Biochemist: What are the two sequences?

Structural biologist: The target is DNA-entry nuclease from Paenibacillus dendritiformis, possibly just one domain: MEQPIEYDSTGMMKYHPDYHPKRGEAYTDEELCYLAKFYKFDGKESISLALDRPGSSVQKRYIQLAKSGLLEHYRKLDFYI

The starting binder is an antibody Fv: VH: QVQLQESGAEVMKPGASVKISCKATGYSFTDEWMEWVKQRPGHGLEWIGEIFPLFGTTYYNEKFKGKATFTADTSSNTAYMQLSSLTSEDSAVYYCARLSPQDDYWGQGTTLTVSS VL: DIELTQSPATLSVTPGDSVSLSCRASQSVGSRLHWYQQKSHESPRLLIKYAKTLESGIPSRFSGSGSGTDFTLSINSVETEDFGMYFCQQDIQEPVTFGGGTKLEIK

Modelled complex:
Amino acid sequence: MEQPIEYDSTGMMKYHPDYHPKRGEAYTDEELCYLAKFYKFDGKESISLALDRPGSSVQKRYIQLAKSGLLEHYRKLDFYI
Amino acid sequence: QVQLQESGAEVMKPGASVKISCKATGYSFTDEWMEWVKQRPGHGLEWIGEIFPLFGTTYYNEKFKGKATFTADTSSNTAYMQLSSLTSEDSAVYYCARLSPQDDYWGQGTTLTVSS
Amino acid sequence: DIELTQSPATLSVTPGDSVSLSCRASQSVGSRLHWYQQKSHESPRLLIKYAKTLESGIPSRFSGSGSGTDFTLSINSVETEDFGMYFCQQDIQEPVTFGGGTKLEIK
Repeated sequence: MEQPIEYDSTGMMKYHPDYHPKRGEAYTDEELCYLAKFYKFDGKESISLALDRPGSSVQKRYIQLAKSGLLEHYRKLDFYI
Repeated sequence: QVQLQESGAEVMKPGASVKISCKATGYSFTDEWMEWVKQRPGHGLEWIGEIFPLFGTTYYNEKFKGKATFTADTSSNTAYMQLSSLTSEDSAVYYCARLSPQDDYWGQGTTLTVSS
Repeated sequence: DIELTQSPATLSVTPGDSVSLSCRASQSVGSRLHWYQQKSHESPRLLIKYAKTLESGIPSRFSGSGSGTDFTLSINSVETEDFGMYFCQQDIQEPVTFGGGTKLEIK
């Protein structure tokens, strides 16, 4: 029997090892490109599952990219067409 | 309920400037992008650009750089688009929107008429 | 900029007909192609997302297909409420772009 999926008070999935195997790992340029390009369209939950990291983690990283002015840089990388 | 309420229709003279507002309710305004879209008959829909209200970060479609300027007031949850040096080509319906397949919401549109 | 070309510009049909609307991208957009409906005096409304996924509340007579550069919106047995404008939109690359639209009108 797999571990039960748990949700926080906002309805987001809490850390789960089957869905978030990359928690705590450094982001690659390809992952940052994906995050920078698609987070605003696909949303926190979708990006969390695509990058194998918790939703809170990808959100914090996205806000950090926005604050530091790096979104444009990563959006221009040649990953994802 | 997400709601985007735009300011009313405007009639302006060529060369003037206009500021269109978009009041957002029902979601976290400061950390979500607000998009602006222009619609003219025969030209379809054109993406003007976007603002991230938390930091005031803006990105503009190159076609609209120098024409459109975005600002946001996080205390009133209101985004603004200013259009400068108006010409008849600026006559259109302007939408604020959240262009996300997960959260697709549009304002009701603001009709701008620039009379020659 | 990625250009989206919709055809035909106008479709005149009788309710009950089945139709297909085409959207062709100037370069691959993968599956990041979305379809909107706009009725007279209304804002656009999302119908189909990611080429093929119906938005919640959209009737099953609507379907989407395609990937890369060639996409199709199909309406099986058009109803009177379906008349209006249809736009495709891509978000793979900024600037976000829309097709010129297809008007679905009563014959």

Its heavy chain (HC) and light chain (LC) are each numbered sequentially, and residues without either label belong to the target. All structures and binding effects here are computed, not measured.

Biochemist: What is the site like?

Structural biologist: It is mostly helical. Phe38, Phe41, Tyr62, Ile63, Ala66 and Leu71 offer nonpolar surface, among the charges of Lys40, Asp42, Lys67, Glu72 and Arg75.

Biochemist: What happens with asparagine in place of HC Phe52?

Structural biologist: The phenylalanine rests against Ile63 and Ala66. Predicted affinity falls with the swap. Asparagine makes no lasting contact, probably being too short and polar for that patch.

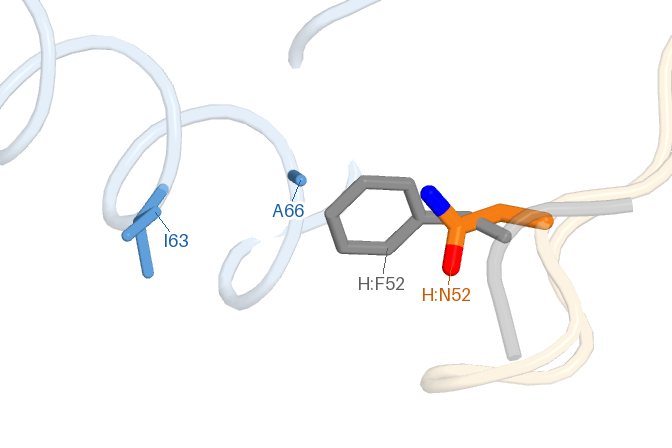
Asparagine in place of HC Phe52 near Ile63 and Ala66, with the old side chain gray, the new one orange and target residues blue. In every panel, a dashed line is a polar contact in that particular model; the description keeps to bonds found in a majority of the models.

Biochemist: And phenylalanine in place of HC Trp33, asparagine in place of HC Phe55 and serine in place of HC Gln102, together?

Structural biologist: The tryptophan lies against Lys40 and Leu71 and hydrogen-bonds to Tyr62. HC Phe55 covers Ile63, Ala66 and Lys67, and the glutamine meets Asp42. Here predicted affinity falls. HC Phe33 still packs but cannot bond to Tyr62, HC Asn55 trades its packing for a hydrogen bond to the Ala66 backbone, and the serine only grazes the target. Any of these could be responsible.

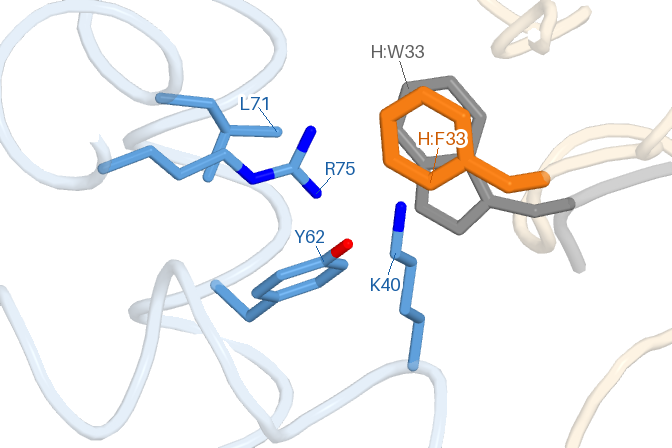
Phenylalanine in place of HC Trp33, with Lys40, Tyr62, Leu71 and Arg75.

Biochemist: What about asparagine in place of LC Tyr50?

Structural biologist: That tyrosine leans on Asp42 and hydrogen-bonds to it. Predicted affinity falls steeply, and the complex cannot be placed reliably. Asparagine may lack the reach, but there are no dependable contacts to check.

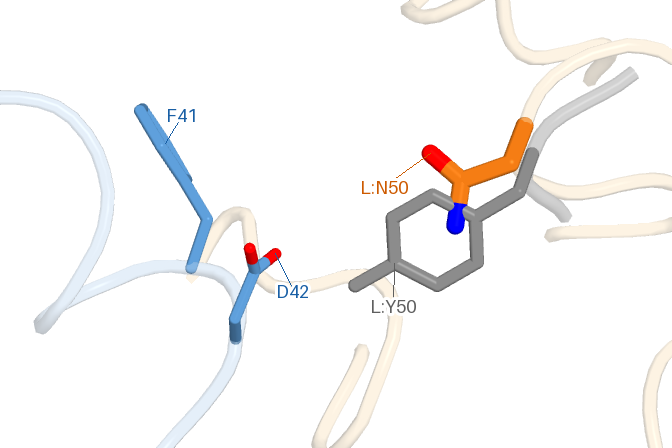
Asparagine in place of LC Tyr50, with Phe41 and Asp42.

Biochemist: Suppose a design has arginine in place of HC Glu50, glycine in place of HC Phe55 and phenylalanine in place of HC Tyr59.

Structural biologist: The glutamate forms salt bridges with Lys40 and Arg75, HC Phe55 covers the Ile63 patch, and the tyrosine touches Glu72. The result is a large fall in predicted affinity, again with an uncertain binding geometry. Arginine facing positive residues is a plausible cause, but so is losing the HC Phe55 ring.

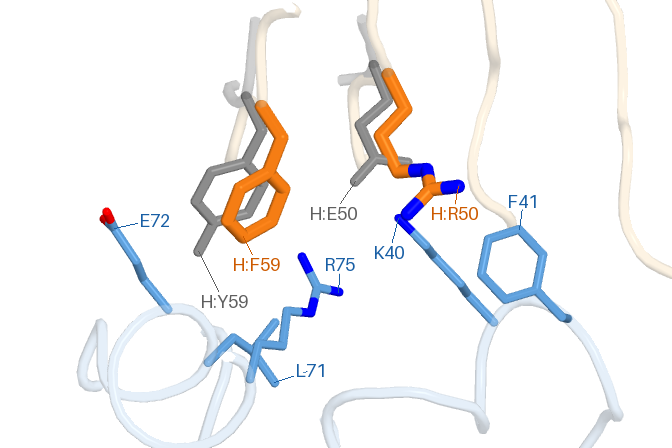
Phenylalanine in place of HC Tyr59 and arginine in place of HC Glu50, overlaid on the parent's pose, with Lys40, Phe41, Leu71, Glu72 and Arg75.

Biochemist: How does tryptophan in place of LC Asp91 do?

Structural biologist: The aspartate sits against Phe41. Predicted affinity is essentially unchanged, so the starting design remains the parent sequence. Tryptophan reaches Lys40 as well as Phe41, but HC Glu50, HC Ser100 and LC Tyr50 each lose some packing, which may cancel the gain.

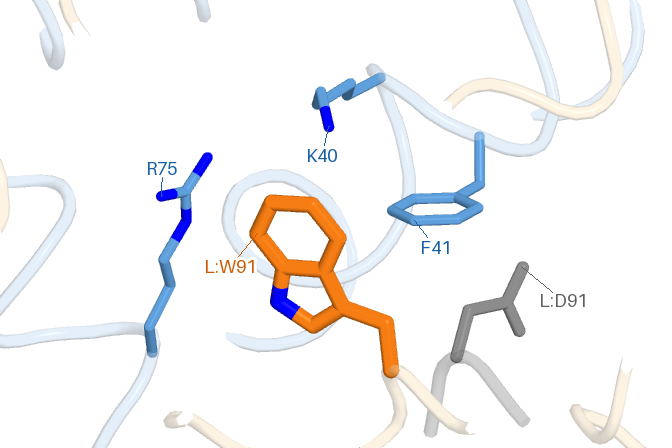
Tryptophan in place of LC Asp91, with Lys40, Phe41 and Arg75.

Biochemist: And valine in place of LC Asp91?

Structural biologist: Starting from that same Phe41 contact, predicted affinity rises, and this becomes the parent sequence. Valine keeps touching Phe41, while HC Glu35 gains a salt bridge to Lys40, and HC Ser100 and LC Tyr50 bond to the backbone of Lys40 and Phe41, respectively. A compact nonpolar group may suit the ring while letting its neighbors settle.

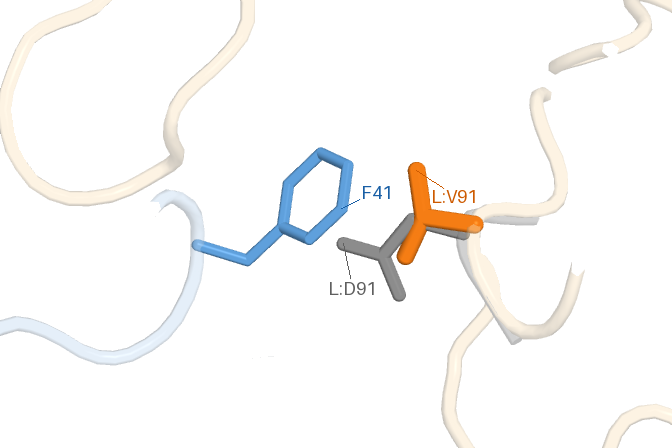
Valine in place of LC Asp91, beside Phe41.

Biochemist: What does isoleucine in place of HC Asp31 do?

Structural biologist: The aspartate has no regular partner on the target. Predicted affinity holds level, and the swap is not kept. Isoleucine reaches Ile63 as HC Phe52 loses it, so one contact seems merely to replace another.

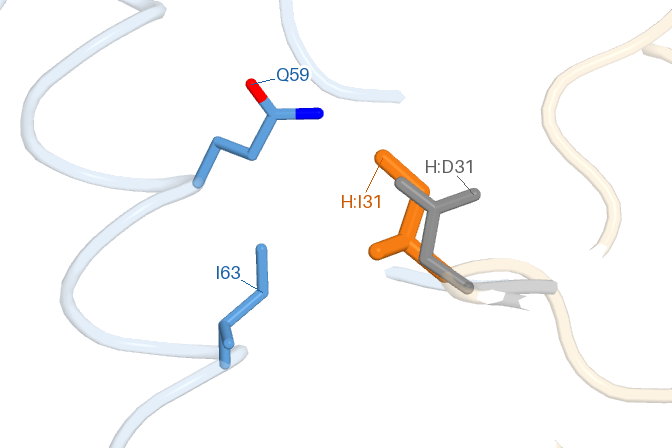
Isoleucine in place of HC Asp31, with Gln59 and Ile63.

Biochemist: What about tyrosine in place of HC Glu50, aspartate in place of HC Ser100 and valine in place of HC Gln102?

Structural biologist: In the parent sequence, the glutamate pairs with Lys40 and Arg75, the serine bonds to the Lys40 backbone, and the glutamine touches Asp42. Predicted affinity falls for this design. Tyrosine packs against Lys40 and hydrogen-bonds to Arg75, but offers no charge. The other new residues make no stable contact, and HC Trp33 loses its bond to Tyr62. These losses probably matter, though their shares are unclear.

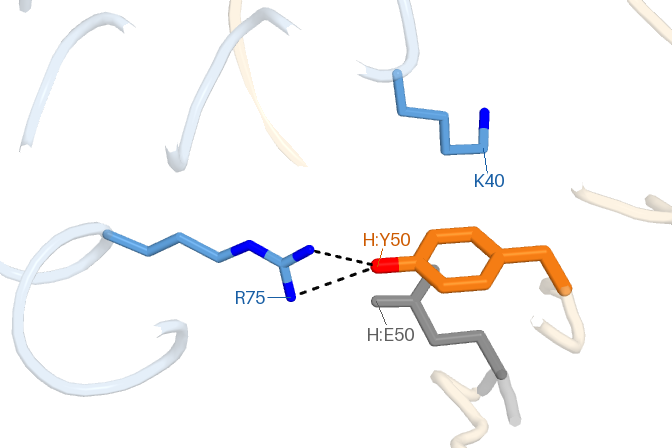
Tyrosine in place of HC Glu50, with Lys40 and Arg75.

Biochemist: And glutamine in place of LC Glu55?

Structural biologist: The glutamate makes no consistent target contact. Predicted affinity stays about the same, so the parent sequence stands. Glutamine makes none either, and nearby changes look like an even trade: HC Pro101 picks up Asp42 as HC Gln102 lets go.

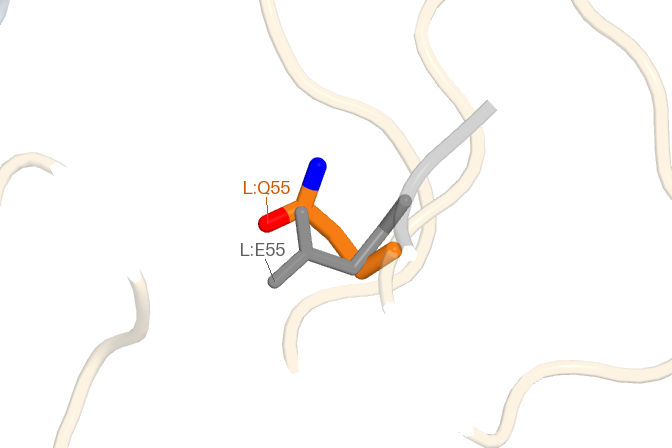
Glutamine in place of LC Glu55, with no target residue close enough to draw.

Biochemist: How about leucine in place of LC Tyr50?

Structural biologist: The tyrosine now hydrogen-bonds to both Asp42 and the Phe41 backbone. With leucine, predicted affinity falls. This side chain cannot hydrogen-bond and loses steady contact, while HC Ser100 and HC Gln102 also slip. Taken with the asparagine result, this suggests the position needs both length and a polar tip.

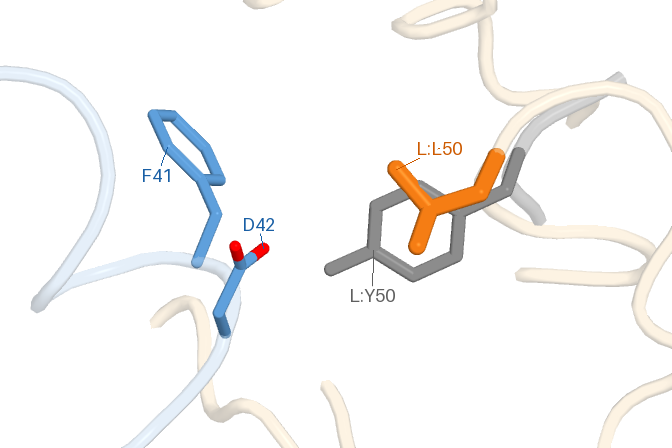
Leucine in place of LC Tyr50, with Phe41 and Asp42.

Biochemist: Take isoleucine in place of HC Thr57, asparagine in place of HC Asp103 and aspartate in place of LC Val91.

Structural biologist: The threonine just brushes Ala66, HC Asp103 has no stable target contact, and the valine touches Phe41. Predicted affinity rises, and all three carry into the new parent sequence. Isoleucine packs against Ala66, asparagine stays out of contact, and the restored LC Asp91 meets Phe41. HC Tyr59 gains Arg75, while the HC Glu35 salt bridge goes. Since this design also beats the start, which has LC Asp91 too, the HC pair appears helpful, perhaps through better cover of Ala66. Neither swap is tested alone.

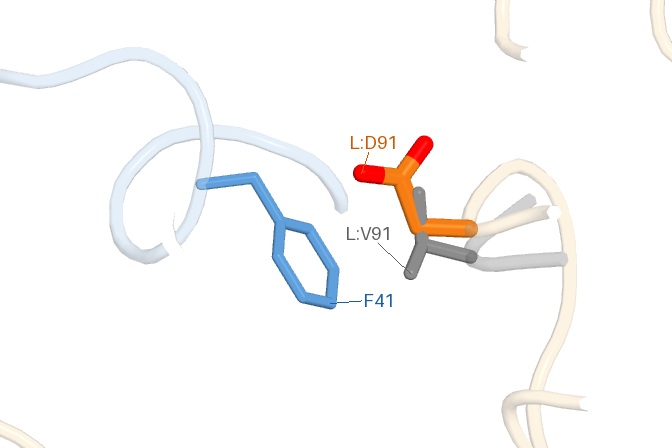
Aspartate in place of LC Val91, beside Phe41.

Biochemist: What does tyrosine in place of HC Glu50 do by itself?

Structural biologist: The glutamate packs against Lys40 and forms salt bridges with it and Arg75. Predicted affinity falls sharply. Tyrosine again touches Lys40 and bonds to Arg75, but HC Trp33 loses its bond to Tyr62 and HC Tyr59 leaves Arg75. Even a renewed bridge from HC Glu35 to Lys40 does not compensate. Both lost charge and added bulk probably count.

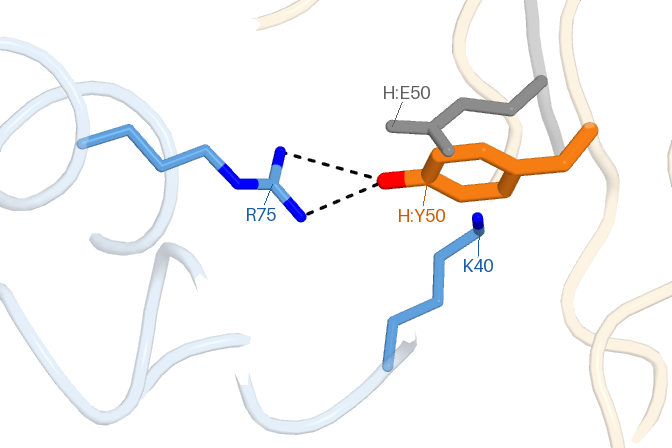
Tyrosine in place of HC Glu50 as a single swap, with Lys40 and Arg75.

Biochemist: And glutamine in place of LC Glu55 in this parent sequence?

Structural biologist: The glutamate still has no regular target partner. This time predicted affinity rises, and the swap joins the parent sequence. Glutamine gains no contact and LC Val96 loses Phe41, so the contacts do not explain it. Its effect apparently depends on the surrounding sequence.

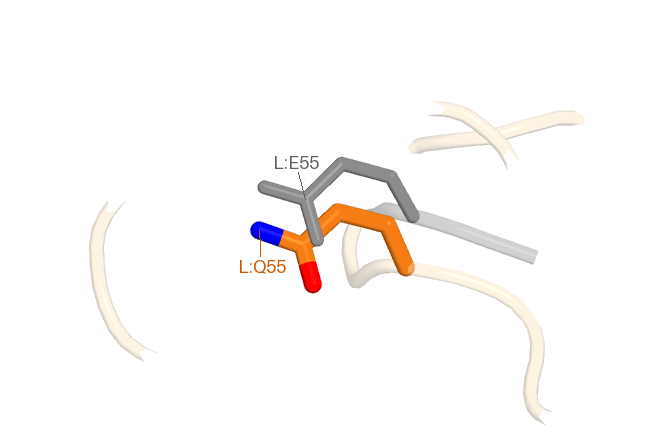
Glutamine in place of LC Glu55 in the updated parent, with no target residue near enough to show.

Biochemist: What about alanine in place of HC Tyr59?

Structural biologist: The ring lies against Arg75. Without it, predicted affinity falls. Alanine is out of reach, and although HC Glu50 regains a salt bridge to Arg75, that apparently cannot replace aromatic packing on the arginine.

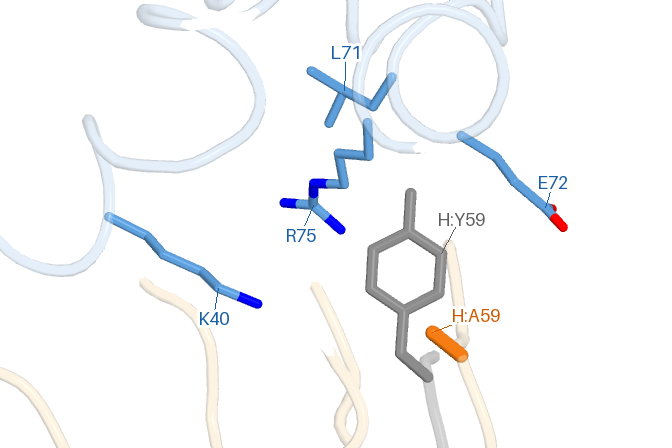
Alanine in place of HC Tyr59, with Lys40, Leu71, Glu72 and Arg75.

Biochemist: And alanine in place of HC Phe52, phenylalanine in place of HC Pro101 and tyrosine in place of LC Ile92?

Structural biologist: HC Phe52 covers Tyr62, Ile63 and Ala66, the proline rests on Phe41, and the isoleucine skims Phe38, Tyr80 and Ile81. Predicted affinity falls a long way. The new tyrosine packs against Tyr80 and Ile81, and HC Phe101 touches Asp42 and makes a backbone hydrogen bond with Phe41. However, alanine contacts nothing steadily, and HC Ser100 loses its bond to Phe41. Removing HC Phe52 is a likely contributor, given the earlier asparagine result, but it is not isolated here.

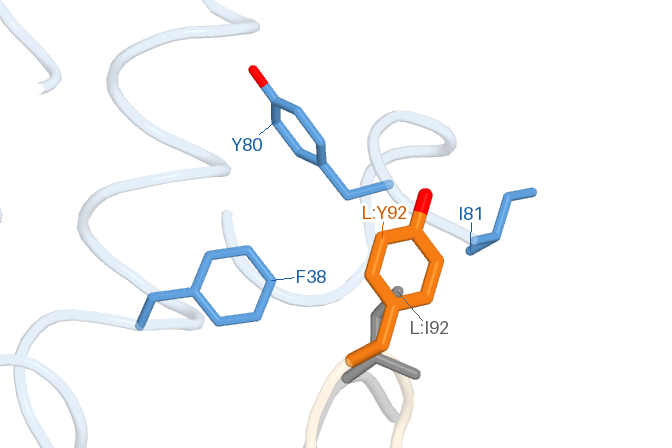
Tyrosine in place of LC Ile92, with Phe38, Tyr80 and Ile81.

Biochemist: Which design is best overall?

Structural biologist: The one with isoleucine in place of HC Thr57, asparagine in place of HC Asp103 and glutamine in place of LC Glu55: VH: QVQLQESGAEVMKPGASVKISCKATGYSFTDEWMEWVKQRPGHGLEWIGEIFPLFGITYYNEKFKGKATFTADTSSNTAYMQLSSLTSEDSAVYYCARLSPQNDYWGQGTTLTVSS VL: DIELTQSPATLSVTPGDSVSLSCRASQSVGSRLHWYQQKSHESPRLLIKYAKTLQSGIPSRFSGSGSGTDFTLSINSVETEDFGMYFCQQDIQEPVTFGGGTKLEIK

Its predicted affinity is far above that of the start, with moderate confidence in the modelled interface.

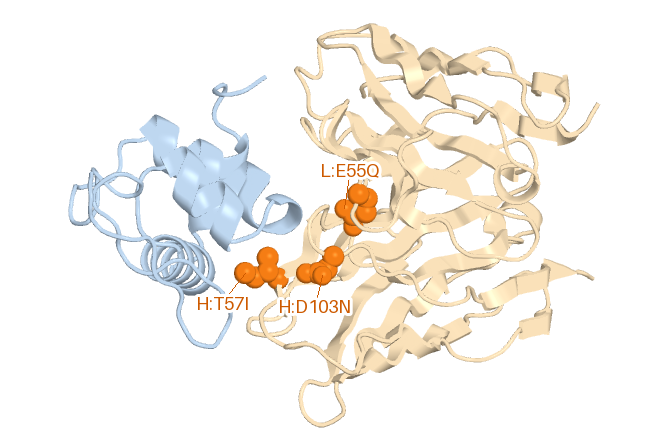
The final complex, with the target pale blue, the binder pale orange and side chains that differ from the start as orange spheres.

Biochemist: So what does this target want from a binder?

Structural biologist: The predictions favor nonpolar cover over Ile63 and Ala66, from HC Phe52 and, on evidence from combined swaps, HC Phe55 and HC Ile57. They favor an acid at HC position 50 facing Lys40 and Arg75, a ring at HC position 59 against Arg75, and tyrosine at LC position 50 bonding to Asp42. The best design also keeps HC Trp33 bonded to Tyr62, HC Ser100 and HC Pro101 at Phe41, and salt bridges from LC Arg32 to Asp42 and from LC Glu94 to Lys40 and Arg75, though none is tested alone.

LC position 91 tolerates varied side chains, and neutral amides at HC position 103 and LC position 55 may help in the right background. The predictions argue against shrinking the contacting aromatics, replacing HC Glu50 with something bulky that lacks its negative charge, and adding contacts that merely displace existing ones.